# An antibody Fv against a KTSC domain

The surface that the binder covers on this KTSC domain-containing protein from Bacillota takes in several β-strands, the helices beside them and the surrounding loops. The binder is an antibody Fv, with heavy and light variable domains numbered sequentially along each chain. All structures and binding outcomes here are computer predictions, not measurements.

Target sequence: MLPVSSTNLVAVGYDSSAQELTIEFNSGVYTYTGVPQFIYEELMSAPSMGSYHHQKIKKYPFRRGY

Starting design: VH: QVQLVQSGAEVKKPGSSVKVSCKASGGTSGNYYISWVRQAPGQGLEWMGWINISSGNTNYAQKFQGRVIITADESSNTAYMELNSLKSEDTAVYYCAKNATITINGIIFVLLFAFGIWGQGTMVTVSS VL: DIVLTQTPLSLPVSLGDQASISCRSSQSVLDSNGVSVLHWYLQKPGQSPKLLIYKNSNRFSGVPDRFSGSGSGTDFTLKISRVEAEDLGVYFCSQATALYRTTFGAGTKLELK

Structure prediction before any mutation:
Amino acid sequence: MLPVSSTNLVAVGYDSSAQELTIEFNSGVYTYTGVPQFIYEELMSAPSMGSYHHQKIKKYPFRRGY
Amino acid sequence: QVQLVQSGAEVKKPGSSVKVSCKASGGTSGNYYISWVRQAPGQGLEWMGWINISSGNTNYAQKFQGRVIITADESSNTAYMELNSLKSEDTAVYYCAKNATITINGIIFVLLFAFGIWGQGTMVTVSS
Amino acid sequence: DIVLTQTPLSLPVSLGDQASISCRSSQSVLDSNGVSVLHWYLQKPGQSPKLLIYKNSNRFSGVPDRFSGSGSGTDFTLKISRVEAEDLGVYFCSQATALYRTTFGAGTKLELK
Repeated sequence: MLPVSSTNLVAVGYDSSAQELTIEFNSGVYTYTGVPQFIYEELMSAPSMGSYHHQKIKKYPFRRGY
Repeated sequence: QVQLVQSGAEVKKPGSSVKVSCKASGGTSGNYYISWVRQAPGQGLEWMGWINISSGNTNYAQKFQGRVIITADESSNTAYMELNSLKSEDTAVYYCAKNATITINGIIFVLLFAFGIWGQGTMVTVSS
Repeated sequence: DIVLTQTPLSLPVSLGDQASISCRSSQSVLDSNGVSVLHWYLQKPGQSPKLLIYKNSNRFSGVPDRFSGSGSGTDFTLKISRVEAEDLGVYFCSQATALYRTTFGAGTKLELK
């Protein structure tokens, strides 16, 4: 059984100057704003990126796309 | 361009261990995961495990749990795969591979677990 | 772990033919799962594998547009519109799910008749 998370992370990009974290999921691309670099680094080092996203990233404001 | 250069071929006896190195050259940008994949002669690809270079976290395929140890030396951009208690069935080419990256509007995107760059392979022969 | 079943295991072709290779996954997830981590690799004789298609349908850098990937759910297809000699070799599909544990299909050998 695949995870019950609605999305798996496929790609991750981070723009440190804009503090924007862009995550590509199988369902689309989302850009989270006001994301400090340490959050990006924690995501990239997390044992489960999907769990980390659910717990820590979803709370940030976001837009669809790049 | 990032390249993965592996250590040379090895001939080992059953019951011994082998440690294969994989050095990333050409920088560390976007280098978050190194996976180890083996291929027995005439067979398909078999994933063994990965390491997150920055954290040292690992994940091992069930088949190799307890026999494989994957480590990394971040300062030298080198990952290592050690396989213990070797058997003749472990005769294979061992590859390291890293996540692919793409660039969109000047921003590097890490393609998680799409293996964009592969080492040249290390032949490990286990024979008595 | 997710089992990927490739068919056929051997695909004899003539140069210029269209080729189609199937990969079926053992677990189905709606559009939000599985499909996004399905990738295709080509291993030419004596070489390391090379990434062709990532996330089902995206061509990796330098991959000719005669290669295309499609599919959804559990059924995925790699197509080559006009086979060239450089396309011969073994094609593998792969998938990494949550926990990022990769599995590979057994391979499809594309070879001349």

In the starting model, heavy CDR-H3 lies along the target strand running from Val10 to Asp15, and CDR-H2 meets the helix at target Met44 and Ser45. The light chain sits near target Val10, Glu24 and Asn26. Each mutant is built on, and compared with, the working design, meaning the best design so far.

## The helical patch and the strand face

Combining heavy Y33I with heavy L111G is predicted to be very damaging. Heavy Tyr33, in CDR-H1, rests against target Met49, whereas isoleucine makes no consistent contact, and the binder shifts on the target. Position 111, in CDR-H3, only grazes target Val10 and Ala11 as either leucine or glycine. The lost aromatic contact may matter, and glycine may loosen the loop, but this mutant cannot separate those effects.

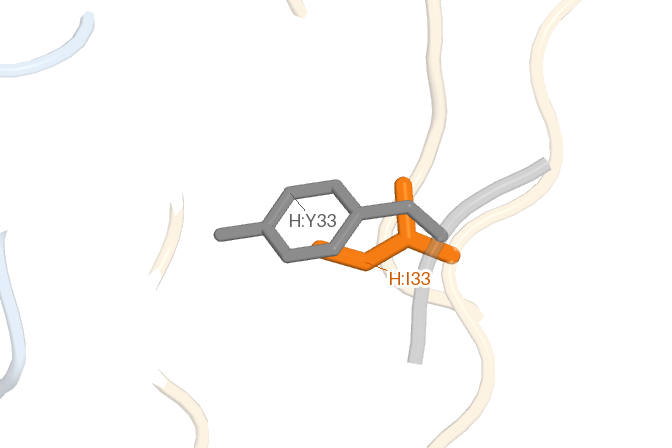
Heavy Y33I with the old binder laid onto the new pose, the old side chain gray and the new one orange; target residues, blue in these close-ups, are too distant to appear. These views use one predicted model apiece and draw its polar contacts as dashes; the text goes by what most predictions agree on, which may be fewer bonds.

With heavy F109G, predicted binding is greatly reduced. Phe109, in CDR-H3, spreads its ring over target Val12, Gly13, Thr22 and Tyr66, and without it the mutant cannot be placed on the target with confidence. Because Gly13 has no side chain, it probably leaves a shallow hollow that a flat ring covers well and another glycine leaves empty.

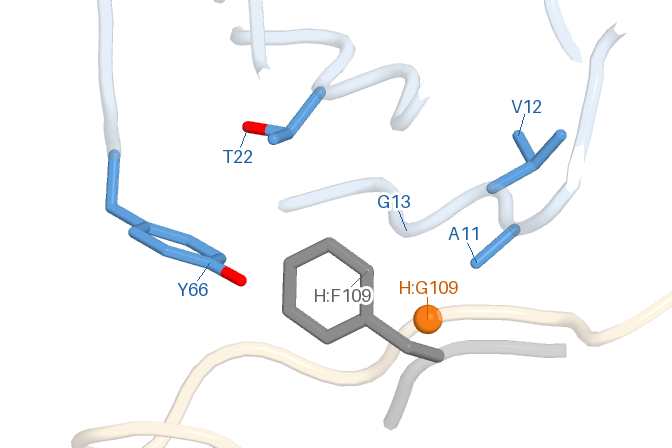
Heavy F109G laid onto the earlier design's pose, with target Ala11, Val12, Gly13, Thr22 and Tyr66.

Heavy N52D, in CDR-H2, is predicted to be strongly damaging. Asn52 forms a hydrogen bond to the backbone of target Met44, while aspartate merely brushes Met44 and Ser45. The side chains are nearly the same shape, so the likely difference is chemical: an amide can donate a hydrogen bond to a backbone carbonyl, which a charged carboxylate cannot.

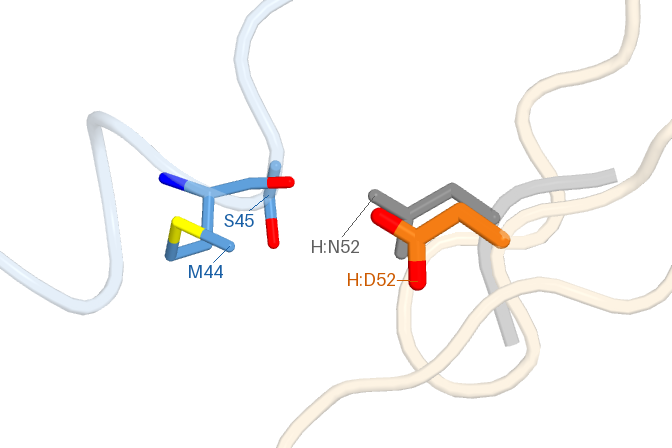
Heavy N52D beside target Met44 and Ser45.

## Contacts from CDR-L3, CDR-H2 and CDR-H3

Predicted binding is reduced by light A98H. Ala98, in CDR-L3, makes only glancing contact with target Asn8, and histidine has no stable contact at all. So small a change at the interface does not explain the result, although the larger ring may fit poorly within the loop.

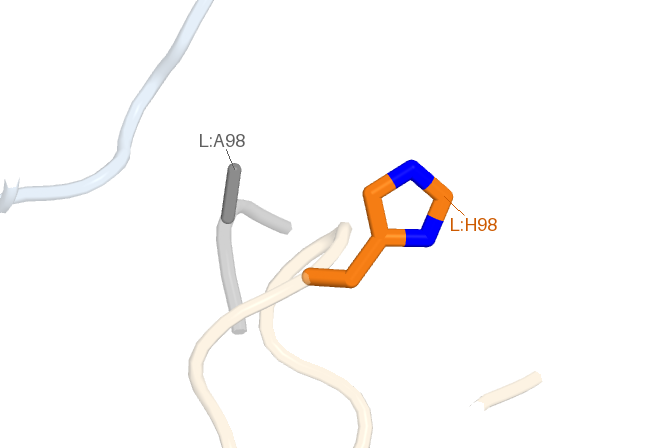
Light A98H with the old binder laid onto the new pose and no target residue near enough to draw.

Heavy N52L is predicted to be damaging. Leucine lies against target Met44 and Ser45 but cannot make asparagine's backbone hydrogen bond, and heavy Val110 loses its own contact with Met44. Both replacements at position 52 thus give up the same bond. Leucine's nonpolar contact and lack of charge may be why it costs less than aspartate.

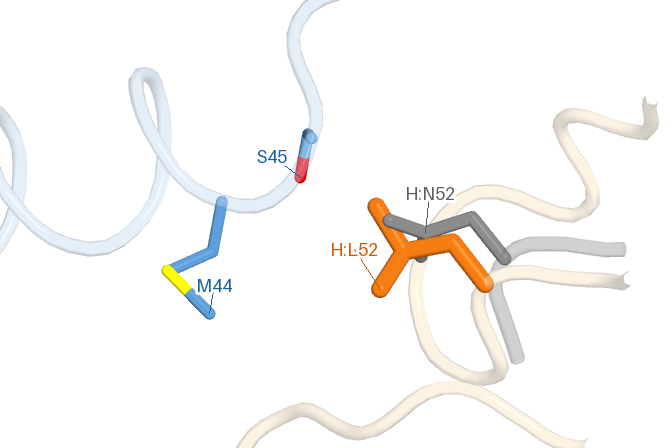
Heavy N52L next to target Met44 and Ser45.

When heavy S55R and heavy F109L are made together, predicted binding is reduced. Arg55, in CDR-H2, keeps serine's contact with target Ser45 and adds a salt bridge to target Glu41. Leu109 still reaches target Val12, Thr22 and Tyr66, but not Gly13.

The binder also shifts: heavy Tyr33 gains target Met44, light Tyr100 gains target Ser48, and heavy Ile107 trades target Asp15 for Tyr66. Poorer coverage of the strand by leucine would fit the F109G result, though neither mutation in this pair is tested alone.

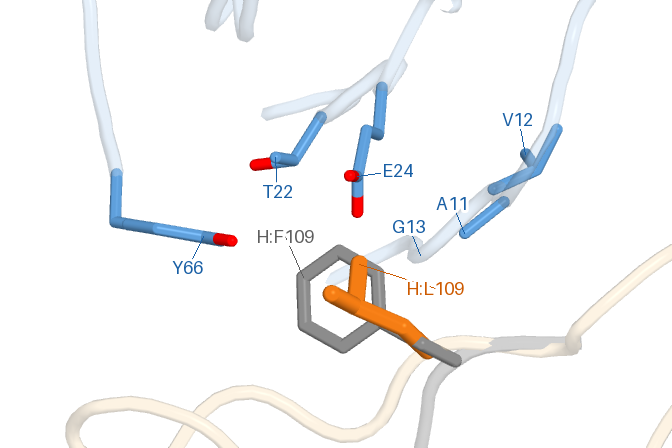
Heavy F109L among target Ala11, Val12, Gly13, Thr22, Glu24 and Tyr66.

## CDR-L1 and CDR-H3 around the strands

Light S32E is predicted to be advantageous, and it enters the working design. Neither serine nor glutamate at this CDR-L1 position holds a contact with the target, so the contacts leave the gain unexplained. An indirect effect on the loop's shape is possible.

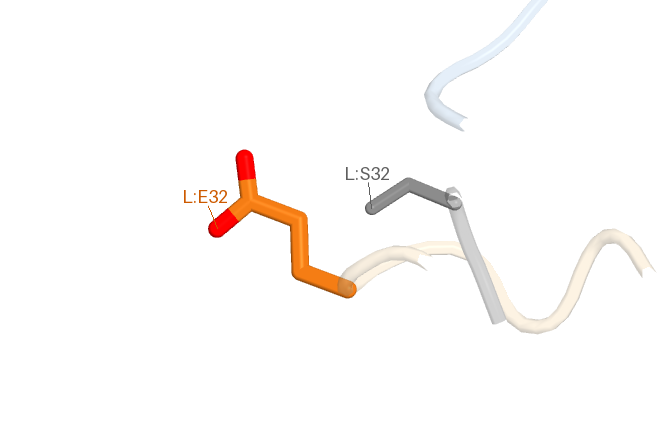
Light S32E with the old binder laid onto the new pose, where no target residue lies close enough to be shown.

For heavy I107Q, predicted binding is reduced. Ile107, in CDR-H3, sits against target Gly13 and Asp15, and glutamine retains only Asp15. A new hydrogen bond from the backbone of light Thr97 to target Asn8 does not make up the difference. A compact, branched, nonpolar side chain seems to fit this spot better than a flexible polar one.

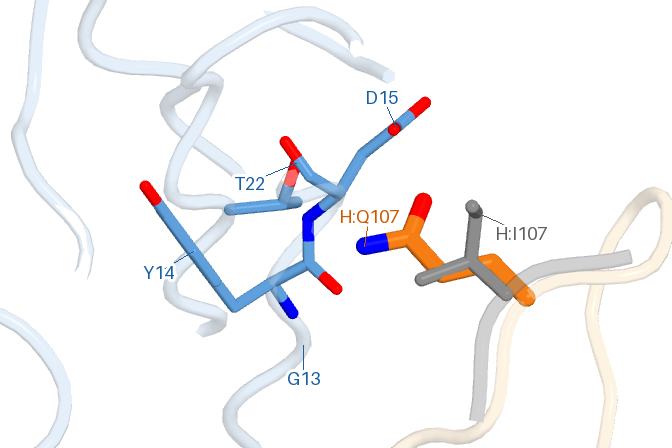
Heavy I107Q with target Gly13, Tyr14, Asp15 and Thr22.

Predicted binding is improved by heavy F113L, which is carried forward alongside light S32E. Phe113, in CDR-H3, only skims target Leu9, and leucine makes no lasting target contact. No new interaction accounts for the gain. The smaller side chain may help the loop settle, since neighboring heavy Leu112 lies directly against the target.

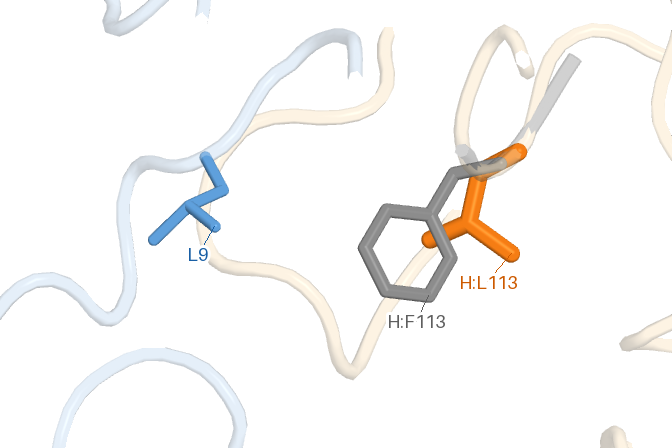
Heavy F113L near target Leu9.

Light V37W, in CDR-L1, is predicted to be severely damaging. Valine contacts target Val10, and tryptophan extends to target Glu24 as well. Light Asp31 gains contact with target Asn26, and light Glu32 forms a backbone hydrogen bond with that same residue.

However, light Lys55, the CDR-L2 salt-bridge partner of Glu24, no longer packs against it. The bulky indole probably crowds this pairing, which would explain why the added contacts bring no benefit.

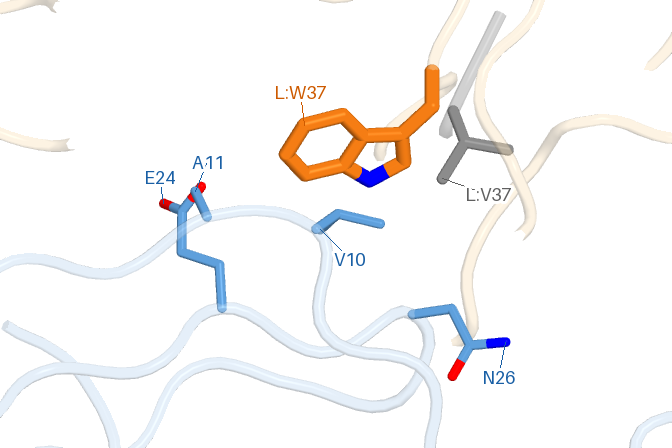
Light V37W with target Val10, Ala11, Glu24 and Asn26.

## The rim near Ser45, Asn26 and Asn8

The pair heavy S54R and light G34V is predicted to be advantageous, and both mutations join the working design. In CDR-H2, Ser54 hydrogen bonds to target Ser45, while arginine makes only a faint contact there. In CDR-L1, Gly34 has no regular target contact, and valine just reaches target Asn26.

These contacts do not explain the improvement. Valine might stiffen its loop, and arginine might suit a target with acidic residues such as Glu41, but neither mutation can be credited individually.

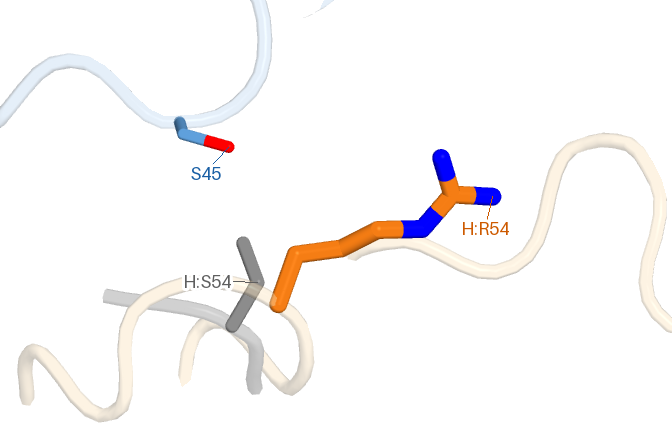
Heavy S54R beside target Ser45.

Heavy N57Q with light N33S leaves predicted binding essentially unchanged, and the pair is not kept. In the working design, heavy Asn57 of CDR-H2 only grazes target Ser45, Ala46 and Pro47. The longer glutamine lies against Pro47 and hydrogen bonds to its backbone. In CDR-L1, serine gives up asparagine's marginal contacts with target Ser5 and Asn8. The changes may offset each other, or both may matter little at this edge of the interface.

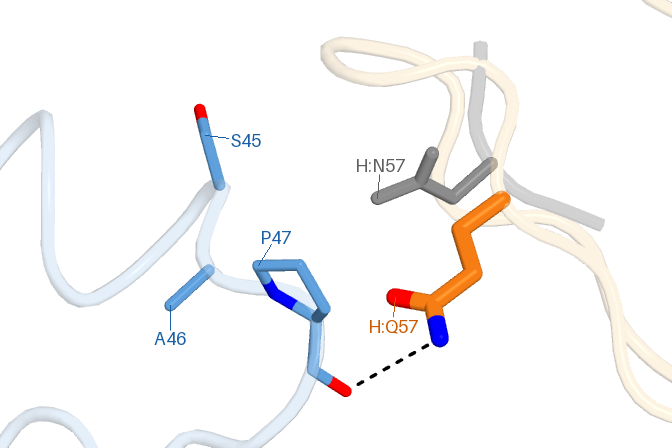
Heavy N57Q with target Ser45, Ala46 and Pro47.

Light A98S is predicted to be tolerated, with no clear gain, so alanine stays. Ala98 now has no consistent target contact, and serine just brushes target Thr7 and Asn8. Taken with the histidine mutant, this suggests that the position accepts a small side chain while adding little to the interface.

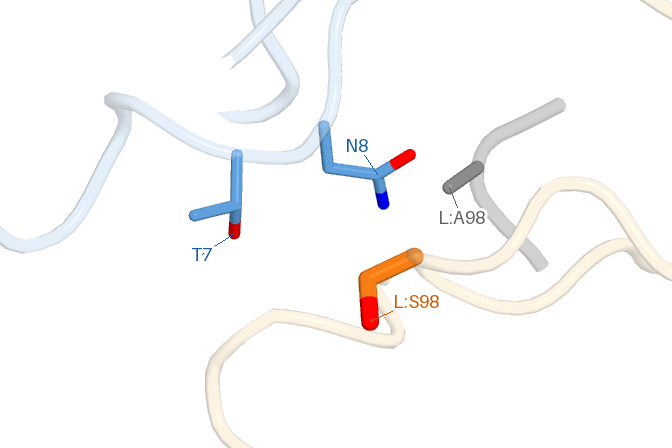
Light A98S near target Thr7 and Asn8.

## CDR-H3 at Gly13, Asp15 and Tyr66

Predicted binding is sharply reduced with heavy I107Y. Tyrosine lies against target Asp15 and hydrogen bonds to it, and the backbone of light Ser36 gains a hydrogen bond to target Asn26. As with glutamine, though, isoleucine's contact with target Gly13 disappears. A close fit against the strand appears to be worth more than a polar bond to Asp15, and the ring may be too large to achieve it.

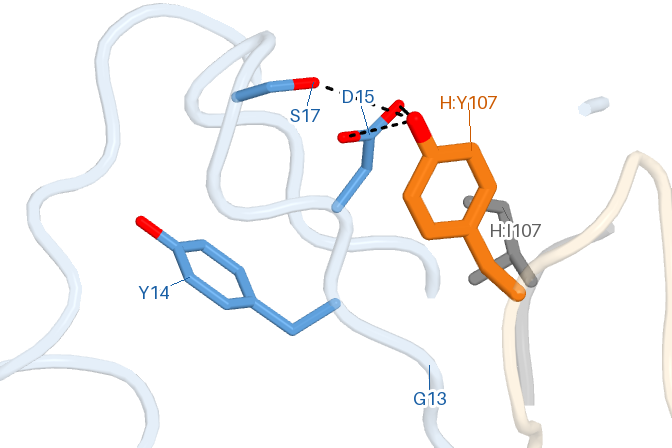
Heavy I107Y with target Gly13, Tyr14, Asp15 and Ser17.

Heavy I104M together with heavy I107L is predicted to be damaging. Methionine keeps isoleucine's contact with target Tyr66, while Leu107 holds target Asp15 but loses Gly13. The methionine may share the blame, yet every replacement tried at position 107 loses Gly13. Since leucine is also nonpolar, isoleucine's branching close to the backbone may be what suits the site.

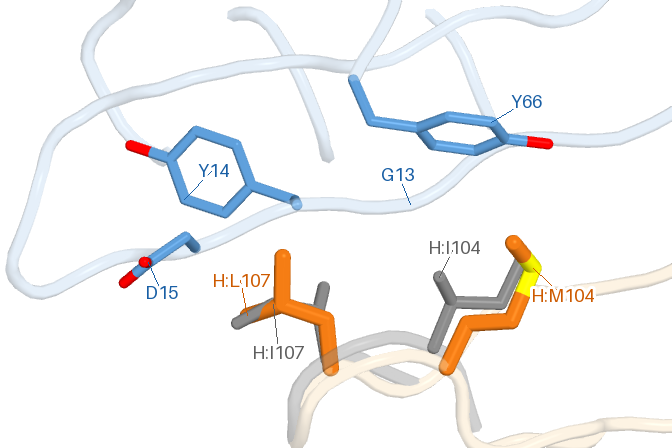
Heavy I104M and I107L with target Gly13, Tyr14, Asp15 and Tyr66.

## The assembled interface

The best design overall carries heavy S54R and F113L with light S32E and G34V. Its predicted binding is greatly improved over the start, and its interface is modelled with confidence.

Final design: VH: QVQLVQSGAEVKKPGSSVKVSCKASGGTSGNYYISWVRQAPGQGLEWMGWINIRSGNTNYAQKFQGRVIITADESSNTAYMELNSLKSEDTAVYYCAKNATITINGIIFVLLLAFGIWGQGTMVTVSS VL: DIVLTQTPLSLPVSLGDQASISCRSSQSVLDENVVSVLHWYLQKPGQSPKLLIYKNSNRFSGVPDRFSGSGSGTDFTLKISRVEAEDLGVYFCSQATALYRTTFGAGTKLELK

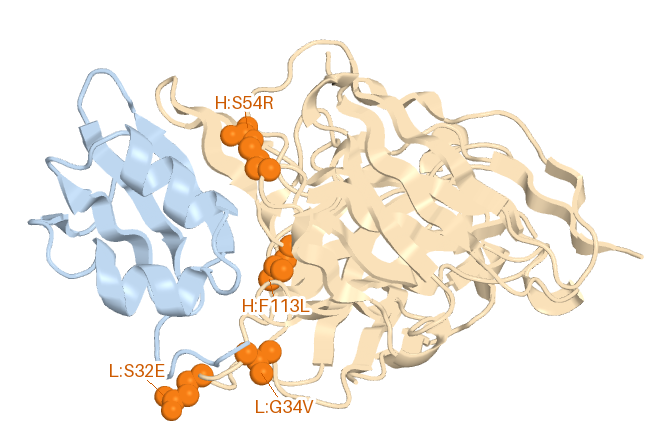
The whole final complex, with the target pale blue, the binder pale orange and the side chains that differ from the start as orange spheres.

The predictions favor a binder that pairs with the target's strand, as heavy Val110 and Leu112 do through backbone hydrogen bonds to target Val12 and Val10. Their nonpolar side chains cover target Met44, Leu9, Val10 and Met49. Further along, the favored residues are a flat aromatic ring at heavy 109 and isoleucine at heavy 107, both reaching target Gly13, with heavy Ile104 against target Tyr66.

At the helix, the models favor a neutral hydrogen-bond donor, heavy Asn52, for the Met44 backbone. Nearby in the final model, heavy Ser55 contacts target Ser45, and heavy Tyr32 hydrogen bonds to target Tyr40 while resting on Met44. On the light chain, Val35 meets target Asn8, a small nonpolar Val37 suits target Val10, and Lys55 supplies a positive charge for target Glu24.

The predictions argue against uncovering Gly13, putting an acidic or purely nonpolar side chain at heavy 52, or adding bulk at light 37 or 98. A new hydrogen bond or salt bridge does not by itself improve predicted binding. The computed gains come from peripheral positions, with the central contacts left intact.